# Questions on a two-helix binder for a strand-rich synthase surface

A tyrosine marks the edge of this site: it is an aromatic ring with greasy strand residues on one side and charged residues on the other. A binder here has to satisfy both kinds of neighbor. The target is holo-[acyl-carrier-protein] synthase from a Syntrophomonadaceae bacterium, perhaps only one domain of it. This enzyme family attaches the phosphopantetheine arm to acyl carrier protein. The structures and binding effects below are all computed estimates, which only experiments could confirm.

Target sequence: MIGIDLIEIERLKAAMLRTGRFKTRVFTPDEISYCESKANPYQSFAARFAAREAFRKLHPSFTAGIQYHEVEVAVGPEGRPFFKLHGEALVRVEKLNIGHIDLSLSHAGDYAMAAAVAVVEYKGG

Starting binder sequence: NKKKQLKELLKELYKAYIELENEVEKLRKEKGRKDDYKELKKVLKKIQKMFDDLRKRLEKLFAQ

Predicted starting complex, target first:
């Protein structure tokens, strides 16, 4: 299962600046702290929003009923991003027997982008 | 059937790669940025790298 998304960084920035509730509704406190520590926070915020959209595109059952904060992007020891799933997002991933989700984030020029690859745990015949 | 699952994932990955490149081109046309080839090349190079890294990680995962 593959999900991808691409967004314009300035569109996300504008949405965040238009209403203060967008940032706290979409991102977890840990994500906000991480992104705001960066020289260009909006690149990091945009990549994490793209990651949420990429997650939603992995499977039709992810398109509704999952809150933004349930699809947290965390950073591992080597700086590699990964999904830290909560609530309904976690339940649905387990129900589909997804054993692994690989996440890649990038930004270049005006764009941030994300790709998610879900690997179903296979009990071969 | 690990081999079959990998094959299907690589096909999906390639389709997603093409879709993302098409989306970049579509957004560039809508913004009237047809002249900015340096920026386009930079974005396309990053997309290629992102999907190549994903492909390599998938192949490694299924080789175990």
């Amino acid at each position: 299962m593959i999900g991808i998304d691409l967004i314009e960084i300035e569109r996300l920035k504008a949405a965040m600046l238009r209403t203060g509730r967008f940032k706290t509704r979409v991102f977890t406190p840990d994500e906000i702290s991480y992104c705001e520590s960066k020289a260009n926070p909006y690149q990091s915020f945009a990549a994490r929003f793209a990651a949420r959209e990429a997650f939603r595109k992995l499977h039709p059952s992810f398109t509704a009923g999952i809150q933004y904060h349930e699809v947290e992007v965390a950073v591992g020891p080597e700086g590699r991003p990964f999904f830290k799933l909560h609530g309904e997002a976690l339940v649905r991933v387990e129900k589909l027997n997804i054993g692994h989700i690989d996440l890649s984030l990038s930004h270049a020029g005006d764009y941030a982008m994300a790709a998610a690859v879900a690997v179903v745990e296979y009990k071969g015949g | 059937n690990k081999k079959k699952q990998l094959k299907e994932l690589l096909k999906e990955l390639y389709k997603a790669y093409i879709e993302l490149e098409n989306e970049v081109e579509k957004l560039r046309k809508e913004k009237g940025r047809k002249d900015d080839y340096k920026e386009l090349k930079k974005v396309l190079k990053k997309i290629q790298k992102m999907f190549d890294d994903l492909r390599k990680r998938l192949e490694k995962l299924f080789a175990q």

The tyrosine is the target's Tyr111. Around it lie target strands rich in Ile, Leu, Val and Ala, with Glu8, Asp102 and Asp110 among the charged residues. The binder is a 64-residue minibinder with two helices. Helix 1 runs along target residues Ile2, Ile4 and Leu6, and helix 2 covers Ala108, Met113 and Val117. Each candidate below is compared with the incumbent, the best design so far, which at first is the starting binder.

## Ala16→Leu

Q: Binder Ala16, in helix 1, packs against target Ile2 and Ile4. Does a larger greasy side chain serve this spot better?

A: The change is expected to hurt. The variant's placement is not predicted reliably, so its new contacts are unknown. Leucine matches the surface in polarity, so size is the likelier problem: the helix may sit too close to the strands for extra bulk.

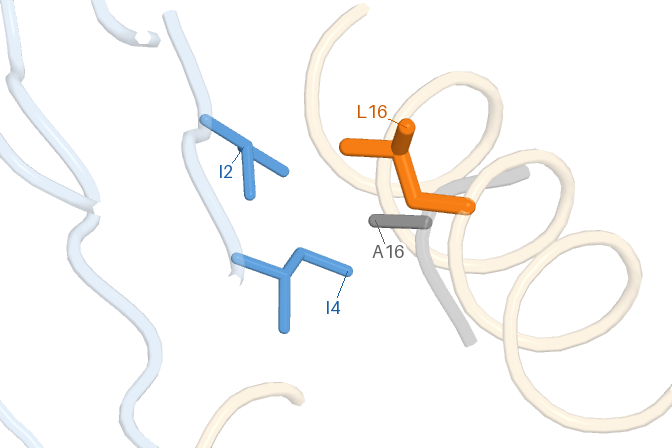
Ala16→Leu in close-up, with the old side chain in gray, the new one in orange and target residues Ile2 and Ile4 in blue. The close-ups each come from a single predicted structure, whose polar contacts are dashed; the text follows the consensus of the predictions, so the two can differ.

## Ala16→Phe

Q: The incumbent still has Ala16 against target Ile2 and Ile4. What if the replacement is an aromatic ring?

A: This one is expected to hurt badly. Again the model gives no dependable arrangement to read contacts from. A ring is bulkier still, which fits the idea of a tight spot.

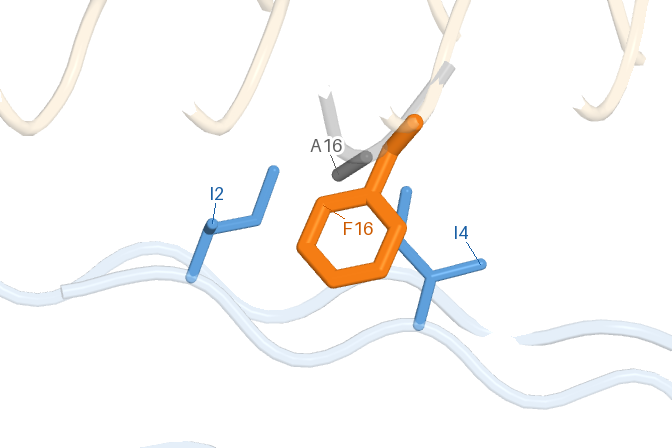
Ala16→Phe in close-up beside target residues Ile2 and Ile4.

## Val43→Trp

Q: Binder Val43, in helix 2, packs on target Ala108 and Tyr111. Could tryptophan stack on the tyrosine and gain from it?

A: A large loss is predicted; the change is expected to hurt badly. Where the indole would settle cannot be said with confidence. Tryptophan is far larger than valine, and this part of the interface probably has no room for it.

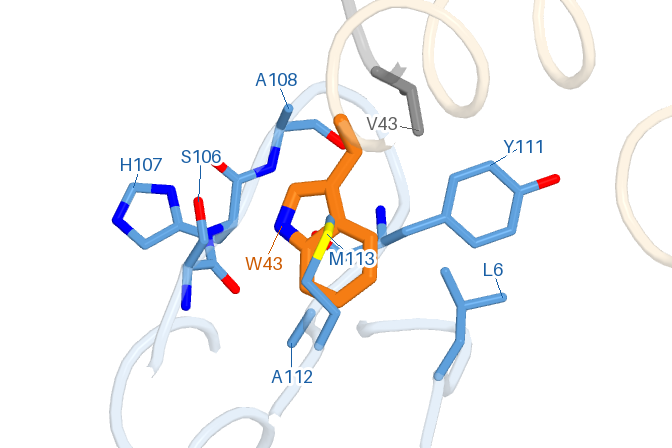
Val43→Trp, laid onto the earlier design's pose, near target residues Leu6, Ser106, His107, Ala108, Tyr111, Ala112 and Met113.

## Leu13→Asn

Q: Binder Leu13, in helix 1, packs on target Ile2. Can a polar side chain take its place?

A: Asparagine is expected to hurt badly here. No trustworthy pose shows what it would touch. The likely reason is polarity: an amide gives isoleucine a poorer partner than leucine does.

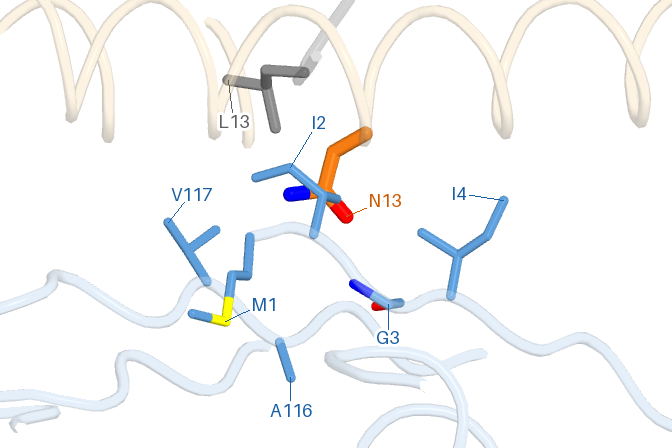
Leu13→Asn, laid onto the earlier design's pose, near target residues Met1, Ile2, Gly3, Ile4, Ala116 and Val117.

## Glu19→Lys with Phe51→Met

Q: Binder Glu19, in helix 1, packs on target Ile4. Phe51, in helix 2, packs on Ile4 and Ala115. What happens when the first reverses its charge and the second trades its ring for a flexible chain?

A: Together they are expected to hurt badly, and the share of each is unknown. The new contacts cannot be read with any certainty. One possible factor is the loss of the aromatic ring that bridges two greasy target residues.

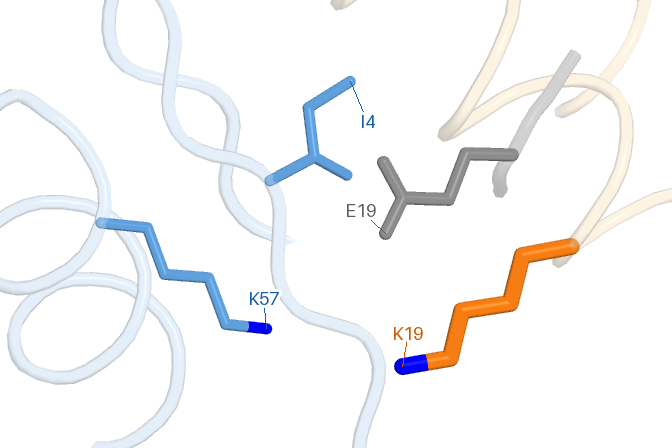
Glu19→Lys in close-up near target residues Ile4 and Lys57.

## Ala16→Pro

Q: Back at binder Ala16, against target Ile2 and Ile4, what does proline do in the middle of helix 1?

A: It is expected to hurt. The predicted complex is too uncertain to yield contacts. Proline is larger than alanine and also disrupts helices, so either property could be to blame.

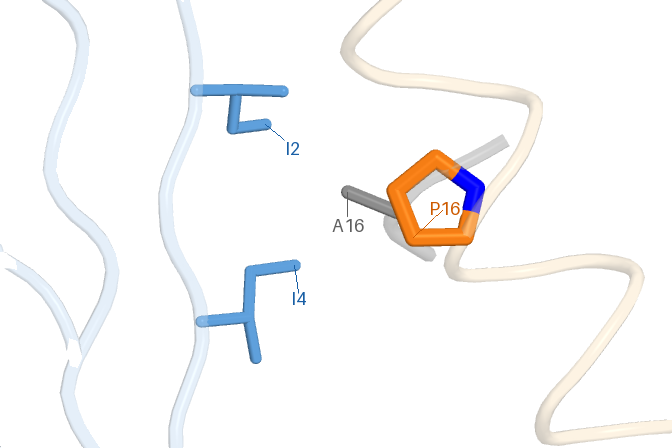
Ala16→Pro in close-up beside target residues Ile2 and Ile4.

## Leu9→Gln with Ala16→Trp

Q: Binder Leu9, in helix 1, makes only slight contact with target Met1, Ile2, Ala118 and Val119, while Ala16 packs on Ile2 and Ile4. How does a polar residue at the first position combine with the largest side chain at the second?

A: The pair is expected to hurt badly. With no reliable pose, the two effects cannot be separated. Tryptophan's bulk is a plausible contributor, in line with the other replacements tried at position 16.

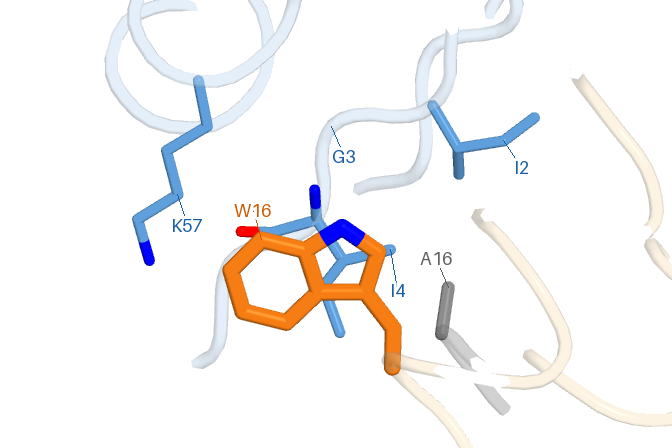
Ala16→Trp, laid onto the earlier design's pose, near target residues Ile2, Gly3, Ile4 and Lys57.

## Leu20→Glu with Lys42→Arg

Q: Binder Leu20, in helix 1, packs on target Ile4 and Leu6. Lys42, in helix 2, lightly brushes Ala108. Can the interface accept an acid at the first position while the second keeps its positive charge?

A: This candidate is expected to hurt. Its contacts remain unclear. The acid is the likelier cause, since it puts a charge against greasy residues, but the arginine was not tested alone.

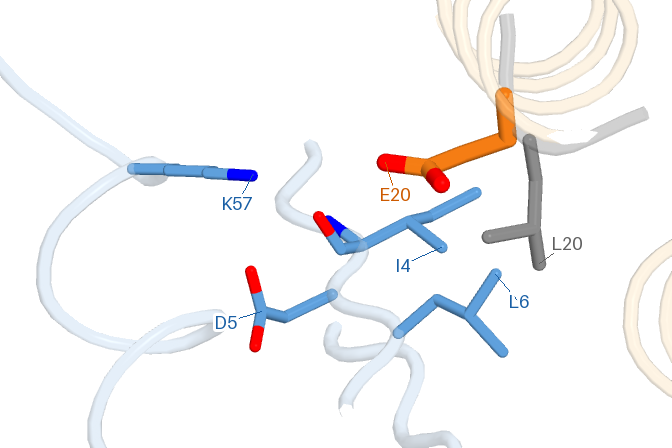
Leu20→Glu in close-up near target residues Ile4, Asp5, Leu6 and Lys57.

## Leu27→Lys

Q: Binder Leu27 lies further along helix 1 and packs on target Tyr111. Is a charged side chain tolerable on that ring?

A: It is expected to help a great deal, and Lys27 joins the incumbent. The lysine still packs on Tyr111 and adds Leu6, although it lies close to the like-charged target Arg11. Elsewhere, binder Glu12 loses its hydrogen bond to the backbone of target Met1. Lysine's long carbon chain can keep greasy contact while its charge suits a more polar edge, but the listed contacts do not fully explain so large a gain.

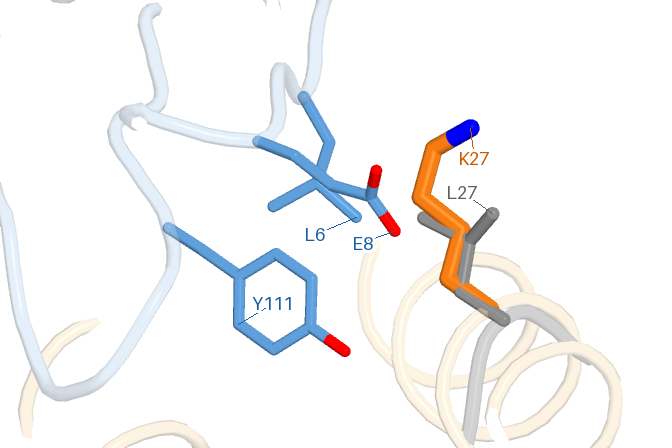
Leu27→Lys in close-up near target residues Leu6, Glu8 and Tyr111.

## Lys2→Glu

Q: The incumbent now carries Lys27. Near the start of helix 1, binder Lys2 only grazes target Tyr122. Does reversing its charge matter?

A: Yes, by this prediction: the change is expected to hurt badly. The model settles on no clear pose. Target Glu121 is next to Tyr122 in sequence, so repulsion between acids is possible, but so slight an original contact does not account for the size of the loss.

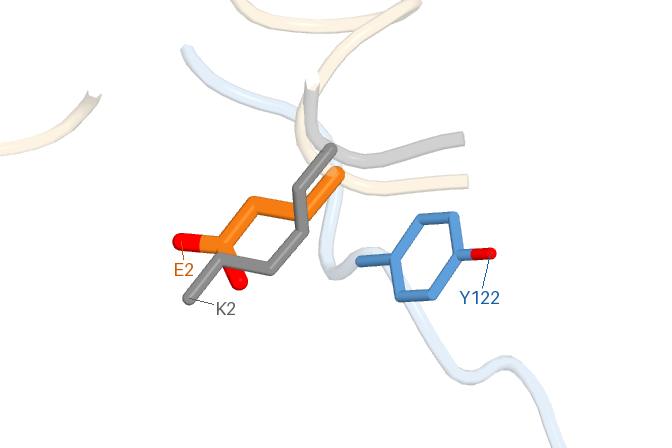
Lys2→Glu, laid onto the earlier design's pose, near target residue Tyr122.

## Asn1→Ser with Arg57→Ala

Q: Binder Asn1, in the loop before helix 1, packs on target Tyr122. Arg57, in helix 2, packs on Arg80 and Asp102 and forms a salt bridge with Asp102, despite the like charge of Arg80. What if both side chains are cut short?

A: The pair is expected to hurt. Ser1 has no steady contact with the target, and Ala57 only skims Asp102, while binder Leu54 gains packing on Ala115. The lost salt bridge is a likely factor, though the change at position 1 may share the blame.

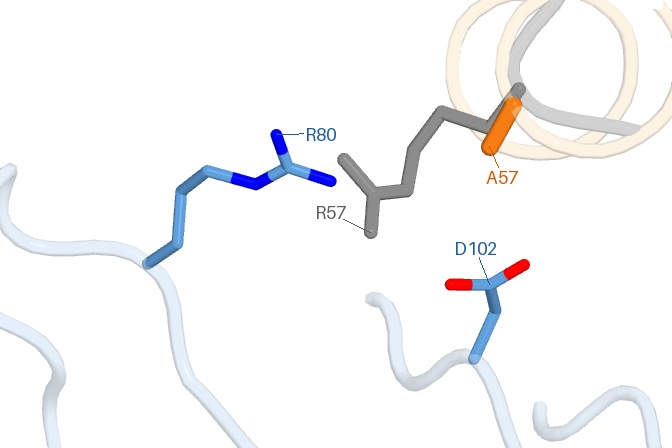
Arg57→Ala in close-up near target residues Arg80 and Asp102.

## Val24→Glu with Asp53→Gln

Q: Binder Val24, in helix 1, packs on target Leu6. Asp53, in helix 2, has no steady contact with the target. What follows when the first gains a charge and the second loses one?

A: These changes are expected to hurt badly. The variant's contacts cannot be trusted. An acid facing leucine is a probable cause, because charge is poorly suited to a greasy partner, but the two changes are not separated.

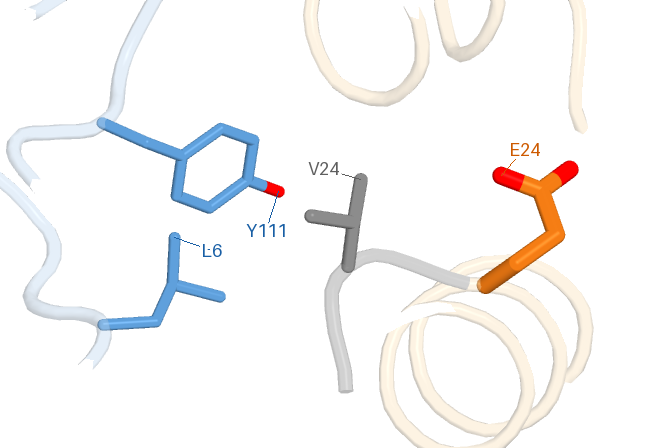
Val24→Glu, laid onto the earlier design's pose, near target residues Leu6 and Tyr111.

## Arg33→Gln with Phe62→Met

Q: Binder Arg33, in the loop between the helices, forms a salt bridge with target Asp110. Phe62, in helix 2, packs on Val119. Can a neutral amide and a flexible greasy chain replace them?

A: The combination is expected to hurt. Gln33 keeps a hydrogen bond to Asp110, and Met62 still packs on Val119. Binder Lys31 picks up a salt bridge with Asp110, but Glu39 loses its hydrogen bond to that residue's backbone, and Arg57 loses its packing on Asp102. Giving up Arg33's charge opposite an acid may weaken the hold, though Phe62→Met could also contribute.

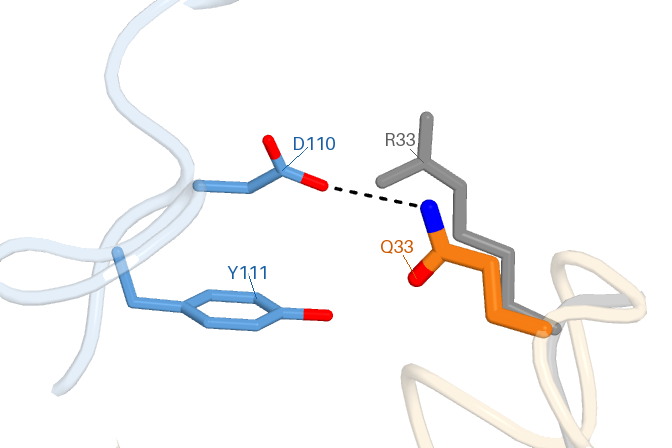
Arg33→Gln in close-up near target residues Asp110 and Tyr111.

## Glu12→Met with Arg57→Ala

Q: Binder Glu12, in helix 1, packs on target Ile2, and Arg57 has its salt bridge with Asp102 and its packing on Arg80 and Asp102. Does a greasier residue at 12 make up for a shorter one at 57?

A: It does not appear to: the pair is expected to hurt badly. Met12 still packs on Ile2, but Ala57 has only faint contact with Arg80 and Asp102. Binder Val43 shifts from Tyr111 to Met113, and Leu54 gains Ala115. Loss of the charge pairing at 57 is again a reasonable suspect, with the effect of Met12 unresolved.

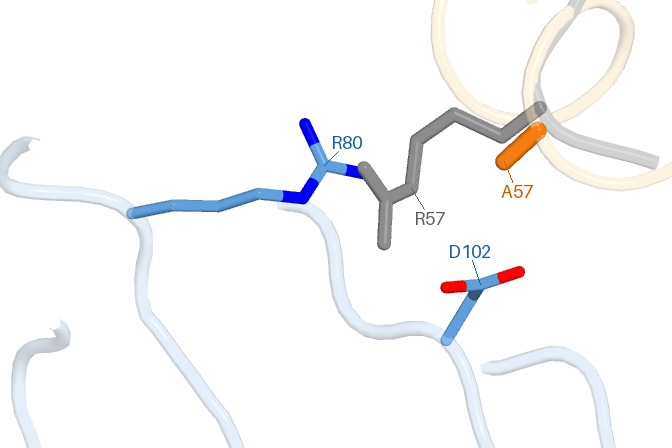
Arg57→Ala in close-up near target residues Arg80 and Asp102, from the candidate that also carries Glu12→Met.

## Asp53→Tyr with Arg57→Gln

Q: Binder Asp53 has no steady target contact, while Arg57 pairs with Asp102 and packs on it and on Arg80. Is a polar but uncharged side chain enough at 57 when a tyrosine arrives at 53?

A: A large loss is forecast, so the pair is expected to hurt badly. The new arrangement is not defined well enough to describe. Glutamine cannot form a salt bridge with Asp102, which may matter, but the tyrosine could be responsible too.

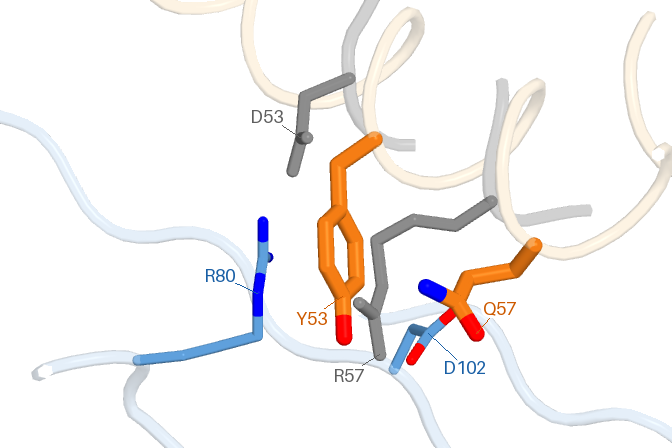
Arg57→Gln and Asp53→Tyr, laid onto the earlier design's pose, near target residues Arg80 and Asp102.

## Glu23→Met with Leu61→Tyr

Q: Binder Glu23, in helix 1, packs on target Leu6. Leu61, near the end of helix 2, packs on His100 and Val119. What do a greasy chain at 23 and an aromatic, hydroxyl-bearing one at 61 bring?

A: Together they are expected to help, and both join the incumbent beside Lys27. Met23 still packs on Leu6. Tyr61 keeps His100 and Val119 and adds a hydrogen bond to Glu121. Binder Val43 gains Met113 and Leu54 gains Ala115, while Glu12 loses its packing on Ile2. The new hydrogen bond and the better polarity match at Leu6 could both contribute, but neither change is tested alone.

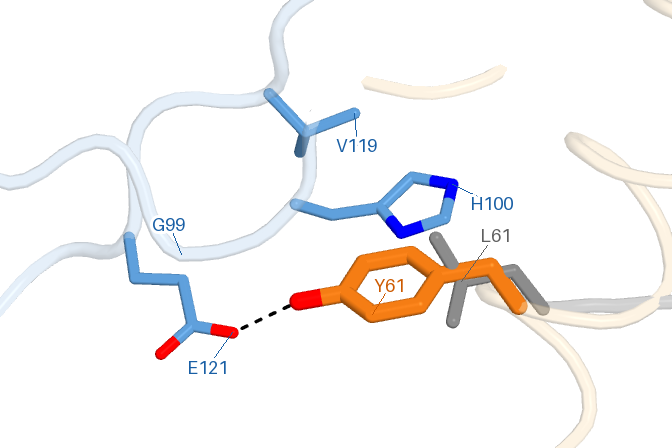
Leu61→Tyr in close-up near target residues Gly99, His100, Val119 and Glu121.

## Lys31→Arg with Arg57→Ala

Q: Binder Lys31, in helix 1, forms a salt bridge with target Glu8. Arg57 pairs with Asp102, packs on it and Arg80, and hydrogen-bonds to the backbone of Leu103. Can a stronger grip at 31 pay for a weaker one at 57?

A: Apparently not, as the pair is expected to hurt. Arg31 keeps Glu8 and adds a salt bridge and packing with Asp110, plus a hydrogen bond to Tyr111. Ala57 barely reaches Asp102, and binder Leu20 loses its packing on Met113. The polar contacts lost at 57 may outweigh those gained at 31.

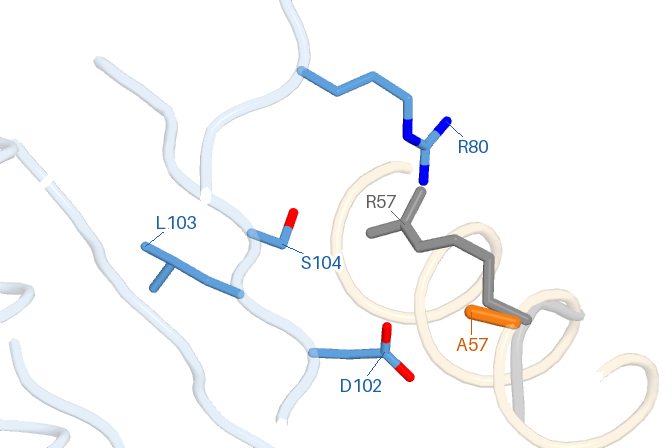
Arg57→Ala in close-up near target residues Arg80, Asp102, Leu103 and Ser104.

## Glu19→Ala with Arg28→Met

Q: Binder Glu19 packs on target Ile4, and Arg28, also in helix 1, touches Tyr111 only lightly. What if both give up their charge?

A: The pair is expected to be neutral, neither helping nor hurting noticeably, and the incumbent stays. Ala19 makes only slight contact with Ile4, while Met28 packs on Tyr111. Binder Met23 gains Ile4, but Val43 loses Tyr111. These gains and losses may simply balance.

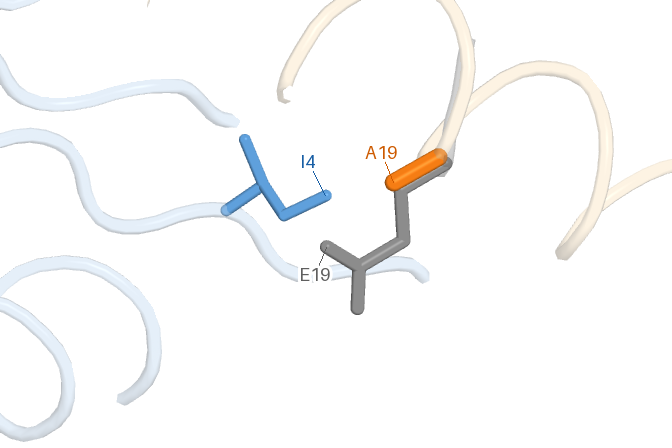
Glu19→Ala in close-up near target residue Ile4.

## The design that stands

The best design is the starting binder with Leu27→Lys, Glu23→Met and Leu61→Tyr. Overall, it is expected to bind far better than the start.

Final binder sequence: NKKKQLKELLKELYKAYIELENMVEKKRKEKGRKDDYKELKKVLKKIQKMFDDLRKRLEKYFAQ

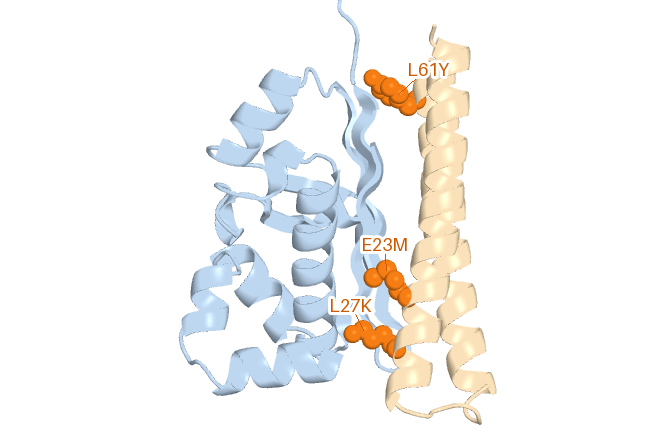
The whole final complex, with the target in pale blue, the binder in pale orange and the side chains that differ from the start shown as orange spheres.

## What this target wants from a binder

The predictions favor a greasy core with charged residues placed around it. In helix 1, position 13 should stay greasy against target Ile2. Position 16 should stay small: every larger residue tried there is expected to hurt, although tryptophan came with a second change. Greasy residues also look right at 20 and 24, facing Leu6, but the acids tried there each had a partner.

In helix 2, a modest side chain such as valine suits position 43, near Ala108 and Tyr111, and tryptophan is best avoided. Phe51 and Leu54 also belong to the greasy contact surface in the final model.

At the edges, charge and polarity matter more. Lysine at 27 has the clearest support, as it was tested alone. Positive residues at 31 and 33 suit Glu8 and Asp110. Arginine at 57 suits Asp102, and every candidate without it is expected to hurt, though always alongside another change. Methionine at 23 and tyrosine at 61 are favored as a pair. Lysine at 2 is better kept than reversed to an acid, for reasons the contacts leave open.